# Shaping a minibinder against a low molecular weight phosphotyrosine protein phosphatase

The starting design is a 66-residue minibinder that lays two helices, and the loop between them, against a low molecular weight phosphotyrosine protein phosphatase from Apocrita.

Target sequence: MSKKKNVLMVCFGNTCRSPIAEAVFRKFIEKHNMSDEWEVDSAALFGYHEGKGINAKSLEVLEKNGITDYNHIARTINKEDFENFDWIFGMDYYNIGHLGRIQPQGTKAKVELLGLYDPEGEIVIEDPYFDNDISRFEKAYEQCSRCIPVFIQRQDTS

Starting binder sequence: MEEEIEGMSEDEKEKFILFKILYKLAEIGDKYFREIEKKTGIPLSQNPVMIATDIIFEKIMAELEK

The two are predicted to dock like this:
């Protein structure tokens, strides 16, 4: 019996980048009837925003791209996540460094940069948190939209 | 937004400013994290400099969350 493949999207605060990545992933698997095969969630490195919803600019970008049903409350990654998820994706090198340091020995999760799957080679999905304009949020959406199909397709060709 | 700090206590404003500074430092440092891994060949999670930096960052973040 096949288990679902579980993916966790992680960024610094879980209000900007990882919610976009989660929403894009969920929309993709729903659109392609893959929800029986895949599951996705998101989390933060740190708990400063725990309990808060998605950043308003991230939500605006999702809505402009037809994603209107996103609902997630920021949470902090925990040790159990490294056993419960098959992949944990960081958005930048700081995320990966932190995740690799806190990952318990022998846990199953593969910790990777999501941007490594970008066919355009933009490896880092930059943190837009303090930007005054929406363009960096839009770029994060575009990068996620390129990376996620490539990641999923790569798993199907094995 | 900057406007959210208008309703904060002085303690809350200080924590928000410190958080903002740490968040910005992490953003700036990310460029150098890439170069460190490339130059050393050692995964960032195993690099002593990066481990020490991350532990200090983590402790500061924990204080801000209190």
């Amino acid at each position: 019996m096949s288990k679902k493949k579980n993916v966790l999207m992680v960024c610094f605060g879980n209000t900007c980048r990882s919610p976009i990545a989660e929403a894009v992933f969920r929309k993709f698997i729903e659109k392609h009837n893959m929800s029986d095969e895949w599951e996705v969630d998101s989390a933060a490195l740190f708990g400063y925003h725990e309990g808060k919803g998605i950043n308003a600019k991230s939500l605006e970008v999702l809505e402009k791209n037809g994603i209107t049903d996103y609902n997630h409350i920021a949470r902090t990654i925990n040790k159990e996540d490294f056993e419960n998820f098959d992949w944990i994706f960081g958005m930048d090198y700081y995320n990966i460094g932190h995740l690799g340091r806190i990952q318990p020995q022998g846990t199953k999760a593969k910790v990777e940069l999501l941007g490594l799957y970008d066919p355009e080679g933009e490896i880092v999905i930059e943190d837009p948190y303090f930007d005054n304009d929406i363009s960096r949020f839009e770029k994060a959406y575009e990068q996620c939209s390129r990376c996620i199909p490539v990641f999923i397709q790569r798993q199907d060709t094995s | 937004m900057e406007e959210e700090i208008e309703g904060m206590s002085e303690d809350e404003k200080e924590k928000f400013i410190l958080f903002k500074i740490l968040y910005k430092l992490a953003e700036i440092g990310d460029k150098y994290f890439r170069e460190i891994e490339k130059k050393t060949g050692i995964p960032l999670s195993q690099n002593p400099v990066m481990i020490a930096t991350d532990i200090i960052f983590e402790k500061i973040m924990a204080e801000l969350e209190k």

On the binder's first helix, F19 and Y23 meet an aromatic surface formed by target F12, Y48, H49, Y129 and F130. Farther along, binder D30 hydrogen bonds to the backbone of target Y93 and Y94, and L44 in the binder's loop leans against that same Y93. The second helix brings binder D54 and E58 into salt bridges with target R101, then returns to target F12 through binder F57 and M61.

All structures and binding changes described here are computed, and none has been tested by experiment.

## The target helix around G97

Round 1 makes the binder mutation M50F, and computed binding goes up sharply. The original methionine, on the second helix, has no lasting contact with the target, whereas phenylalanine lies against target Y94, G97 and H98. Glycine has no side chain, so it can leave a hollow among larger neighbors on a helix. A flat, rigid ring probably covers this spot better than a flexible methionine. M50F is carried forward.

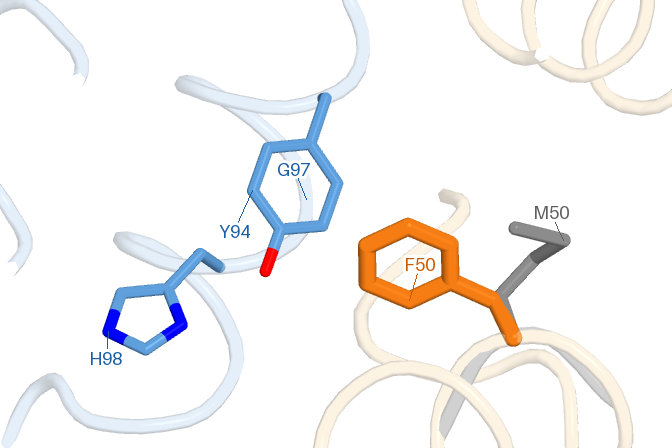
M50F beside target Y94, G97 and H98, with the old side chain in gray, the new one in orange and target residues in blue. Dashes in these pictures mark polar contacts in a single prediction; the description keeps to bonds found in a majority of the models.

Round 2 adds L44V in the binder's connecting loop, and computed binding rises. Leucine touches target Y93; valine keeps that contact and also meets target G97, as does the neighboring binder S45. Binder E58 gains contact with target H98, while binder D30 and F33 give up some interactions with target Y93 and Y94. The shorter side chain may let the loop settle more closely against the target helix. L44V is kept.

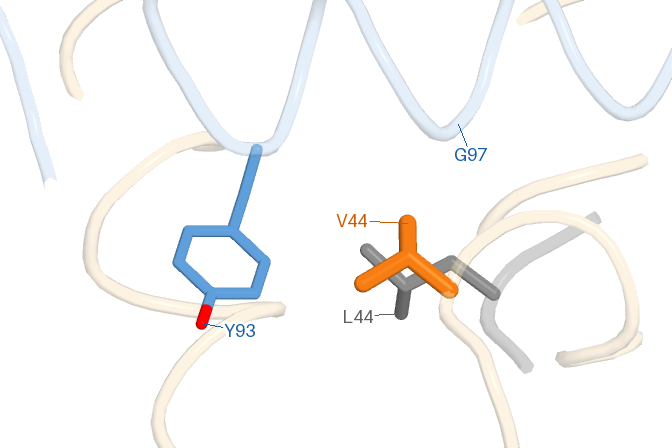
L44V with target Y93 and G97.

In round 3, A26M on the first helix leaves computed binding about where it was. Alanine already touches target F12 and Y94, and methionine extends to target F46 as well. However, binder F57 loses its contacts with target F12 and F46. The larger residue seems to compete for a surface the binder already covers, and alanine stays.

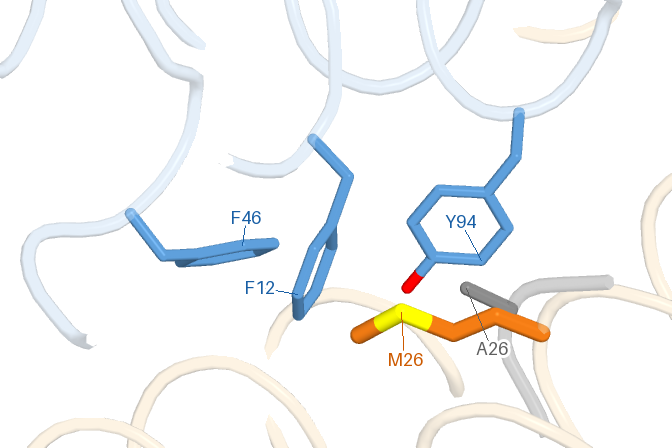
A26M with target F12, F46 and Y94.

Round 4 tries F50I, and computed binding falls steeply relative to the best design so far. The ring's contacts with target Y94, G97 and H98 vanish, and isoleucine forms no stable ones in their place. New contacts from binder F33 and V44 do not compensate. Methionine and isoleucine are both hydrophobic, yet neither engages this patch, which suggests that the shape and reach of the ring matter. The binder keeps F50.

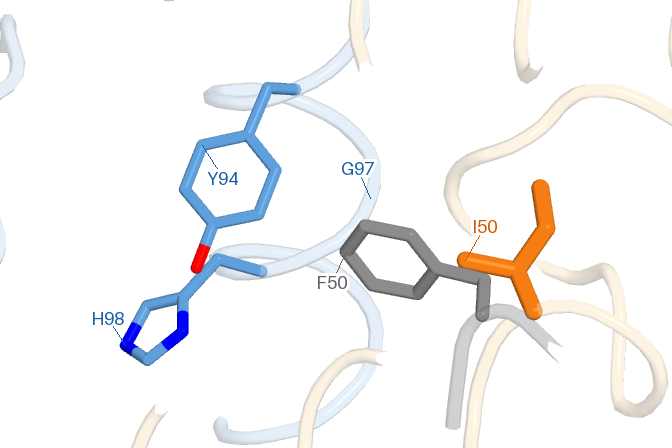
F50I with target Y94, G97 and H98.

## The aromatic loops around target F12

Round 5 places F19W on the first helix, with no appreciable change in computed binding. Phenylalanine sits against target F12, Y48 and H49. Tryptophan retains these partners, reaches target G13 and F46, and hydrogen bonds to H49. The longer list of contacts brings no predicted advantage, so the mutation is set aside.

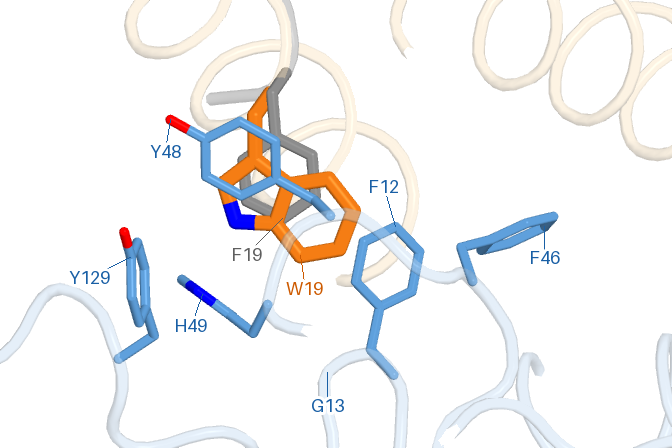
F19W among target F12, G13, F46, Y48, H49 and Y129.

With F19Y in round 6, computed binding holds level. Tyrosine preserves the contacts of phenylalanine, touches target Y129 and forms a hydrogen bond to target H49. A polar group must give up interactions with water to bond across an interface, which may explain why neither tyrosine nor tryptophan gains from H49. Binder F19 remains.

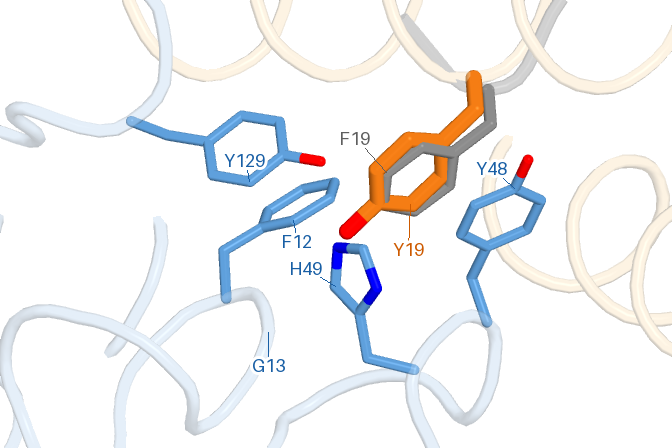
F19Y among target F12, G13, Y48, H49 and Y129.

Round 7 introduces E4I near the binder's amino terminus, and computed binding is essentially unchanged. In this design, neither glutamate nor isoleucine stays in contact with the target, so the added hydrophobic surface has no evident partner. A salt bridge appears elsewhere, between binder E27 and target R136, without shifting the result. The mutation is dropped.

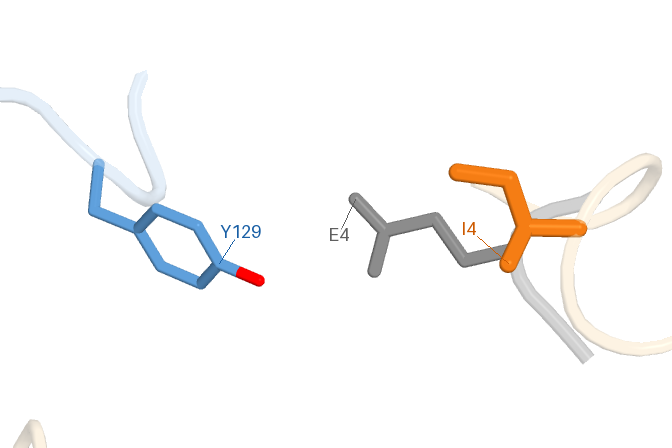
E4I shown with target Y129.

Round 8 makes F57M on the second helix, and computed binding goes up. Phenylalanine contacts target F12, F46 and Y94, while methionine here contacts only F12 and F46. The contacts alone do not explain the gain. One possibility is that a flexible chain fits between the target's rings more comfortably than another rigid ring does. F57M joins M50F+L44V in the best design so far.

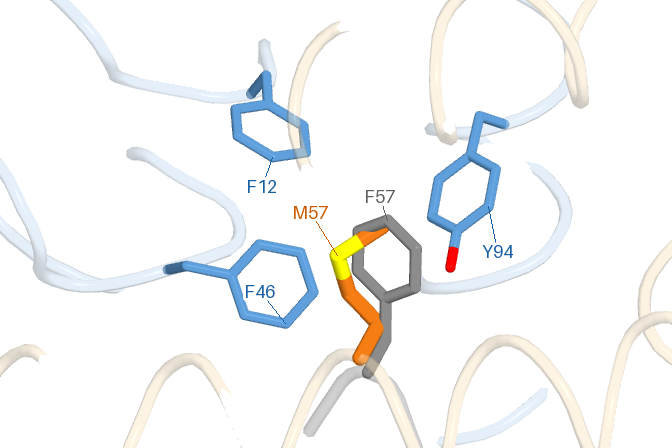
F57M with target F12, F46 and Y94.

K20R, on the first helix, makes little difference to computed binding in round 9. Lysine and arginine both rest against target F130. Each offers a long chain with a positive tip, and arginine finds no additional partner, so lysine is retained.

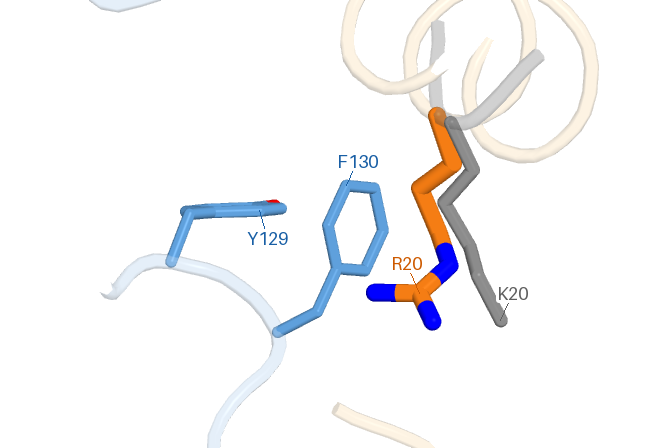
K20R near target Y129 and F130.

Round 10 returns to F19Y, now in a binder carrying M57, and computed binding again stays level. Both rings touch target F12, Y48, H49 and Y129, and tyrosine adds its hydrogen bond to H49. That bond shows no predicted benefit in either background, and phenylalanine stays.

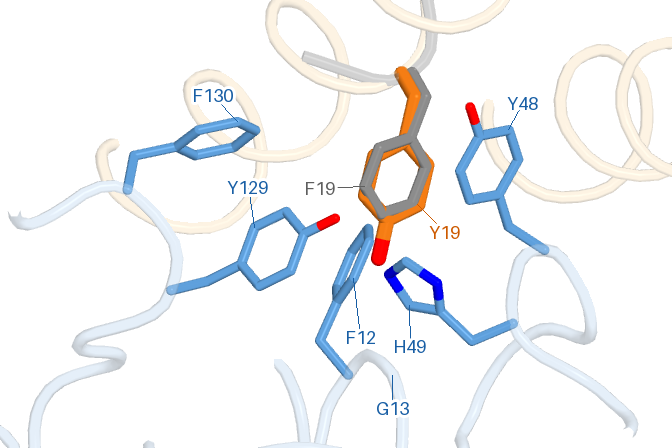
F19Y with target F12, G13, Y48, H49, Y129 and F130.

## The stretch from target D92 to R101

Round 11 puts D30P into the first helix, and computed binding goes down sharply. Aspartate lies close to the like charge of target D92, but it also hydrogen bonds to the backbone of target Y93. Proline removes the charge and touches target Y93 and Y94, but loses that bond. Contacts from binder R34 to target V124 and from binder V44 to target Y93 also disappear. Because proline lacks the backbone NH that helps hold a helix together, both helix distortion and the missing bond are plausible causes. The mutation is discarded.

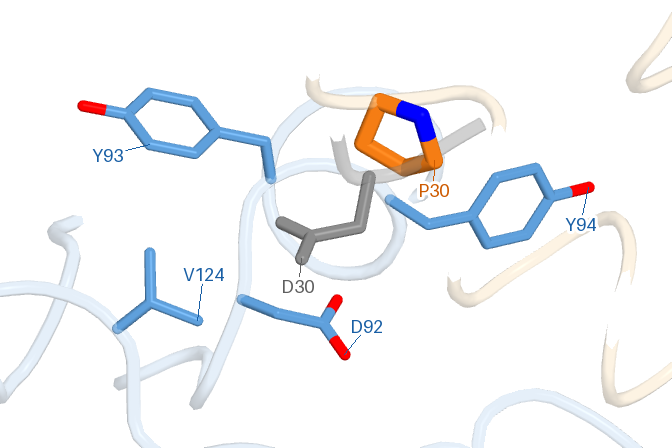
D30P with target D92, Y93, Y94 and V124.

In round 12, T53M on the second helix leaves computed binding much the same. Threonine only grazes target Y94, and methionine rests against it more fully. Other binder residues, including F50, already cover this tyrosine, so further contact may have little to add. Threonine is kept.

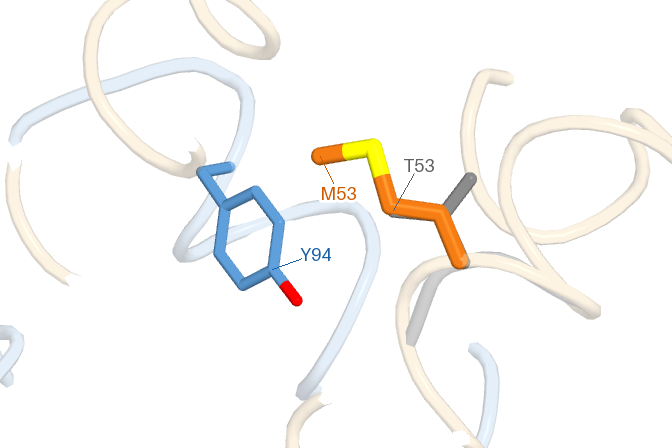
T53M beside target Y94.

Round 13 shortens a nearby binder side chain with I51V, and computed binding holds steady. Both residues lie against target R101, whose hydrocarbon stem can accept a nonpolar neighbor. The extra carbon of isoleucine appears dispensable, but removing it brings no advantage, and the binder retains I51.

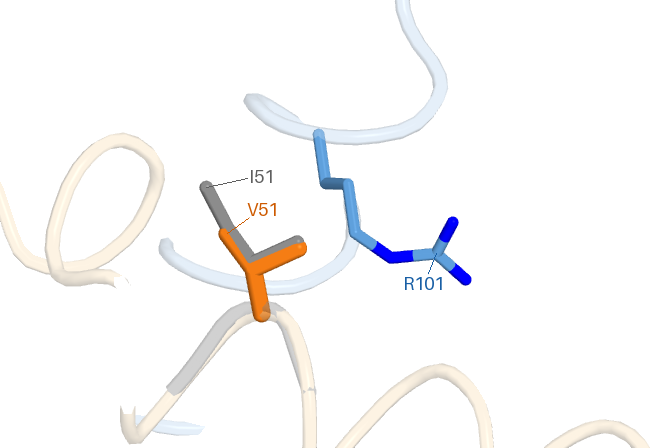
I51V beside target R101.

## Polar groups across the interface

Round 14 makes Y23Q on the first helix, and computed binding goes up. Tyrosine contacts target F12, D127, Y129 and F130, with a hydrogen bond to D127. Glutamine also bonds to D127 and touches F12 and F130, but no longer meets Y129. The surroundings rearrange: binder E4 now touches and hydrogen bonds to target Y129, and binder F16 meets target Y48, while binder F19 and K20 lose contact with target Y129 and F130, respectively.

The slimmer amide may supply the polar interaction while leaving room for neighboring residues to settle. Y23Q is carried forward. Since binder E4 now has a partner, the neutral result of round 7 need not apply to this design.

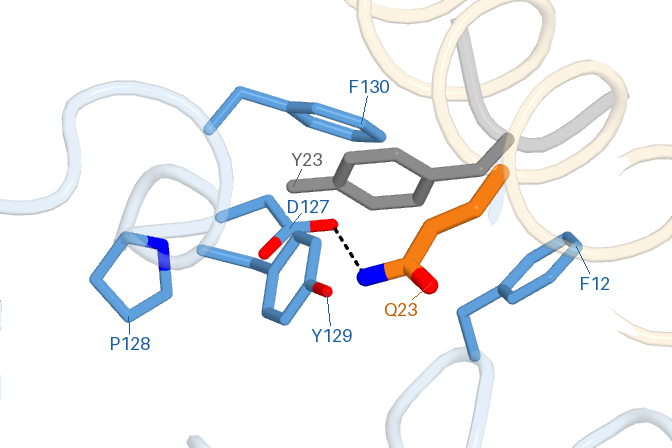
Y23Q with target F12, D127, P128, Y129 and F130.

With D30S in round 15, computed binding neither rises nor falls appreciably. Serine keeps the contact with target D92 and the hydrogen bond to the backbone of target Y93, and it also rests against Y93. Removing the like-charge pairing brings no gain, so that repulsion is probably mild or offset. Serine and proline both lack the charge, which suggests that proline's penalty comes from its backbone geometry or the lost bond. Aspartate stays.

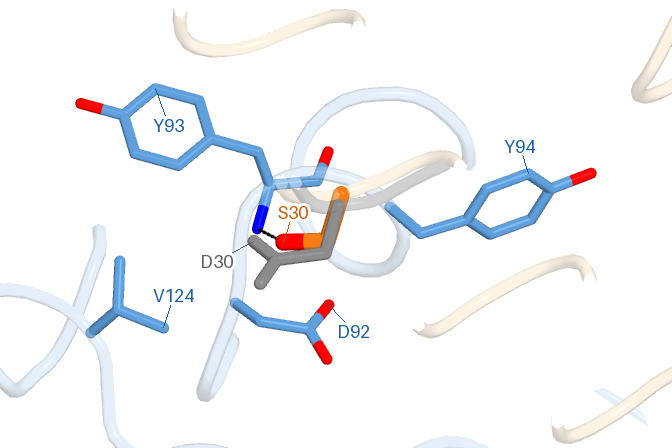
D30S with target D92, Y93, Y94 and V124.

Round 16 tries I55E on the second helix, and computed binding is about the same. Both side chains merely brush target R101, and glutamate forms no salt bridge with it. Binder D54 and E58 already pair with that arginine, perhaps leaving little opportunity for another acid. A new contact between binder E37 and target Y93 has no evident effect, and the mutation is not kept.

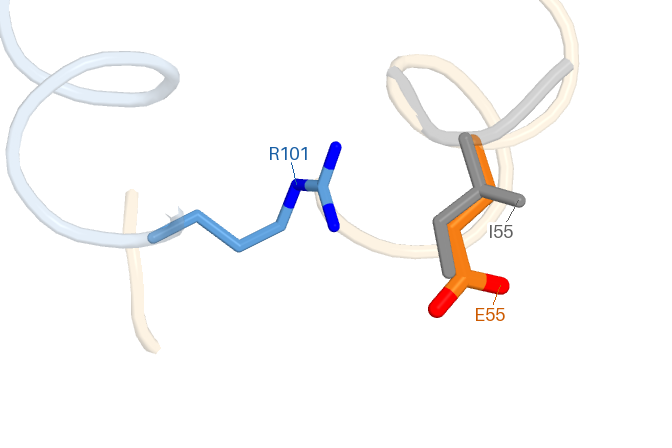
I55E near target R101.

In round 17, M61Y on the second helix leaves computed binding level. Methionine touches target F12 and F46. Tyrosine gives up F12, lies along target F46, G47 and Y48, and hydrogen bonds to the backbone of the latter two. Meanwhile, binder E65 loses its bond to target G47, and binder M57 loses contact with target F46. The new interactions seem largely to replace existing ones, so methionine remains.

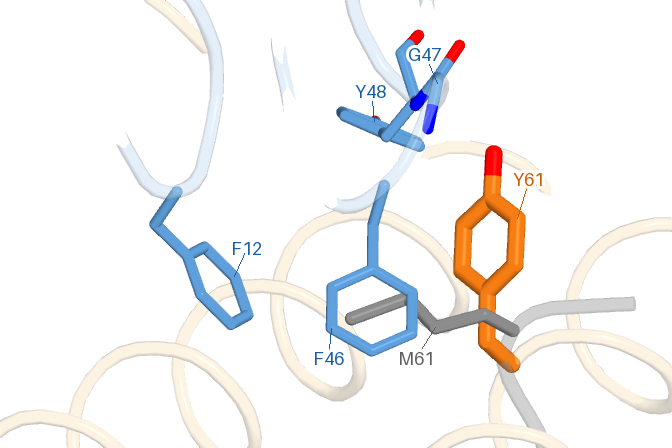
M61Y with target F12, F46, G47 and Y48.

## The interface as a whole

The best design overall carries Y23Q+L44V+M50F+F57M. Its computed binding is far above that of the starting design, and its interface is predicted with confidence.

Final binder sequence: MEEEIEGMSEDEKEKFILFKILQKLAEIGDKYFREIEKKTGIPVSQNPVFIATDIIMEKIMAELEK

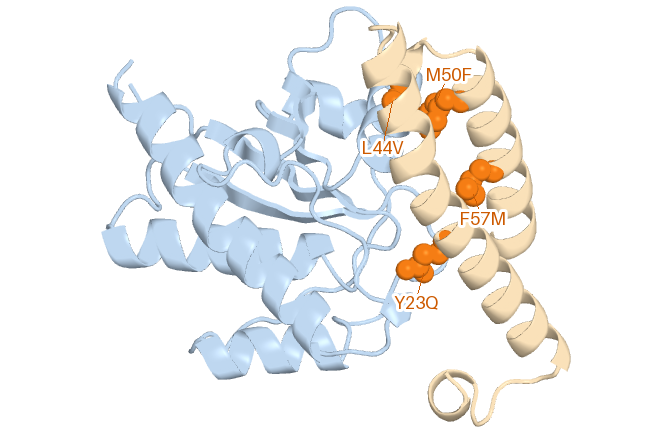
The final complex, with the target in pale blue, the binder in pale orange and the side chains that differ from the start as orange spheres.

The predictions most strongly favor an aromatic ring at binder position 50, where phenylalanine covers target Y94, G97 and H98. They also favor a compact valine at binder position 44, beside the same helix. Around target F12 they prefer slimmer, flexible side chains in two places: methionine at binder position 57, and glutamine at 23, which preserves a hydrogen bond to target D127.

The rest of the modeled interface rests on a ring at binder position 19, where phenylalanine, tyrosine and tryptophan serve about equally, and on a small polar residue at 30, either aspartate or serine, bonded to the backbone of target Y93. Binder D54 and E58 supply acidic partners for target R101, although no round tests their contribution.

The predictions argue against isoleucine in place of the ring at binder position 50 and against proline in the helix at 30. They give no reward for the extra bulk tried at binder positions 26, 53 and 61, or for another acid at 55. Overall, they favor covering the open patch at target G97 and refining the fit where the binder already touches, rather than adding contacts to surfaces that are already occupied.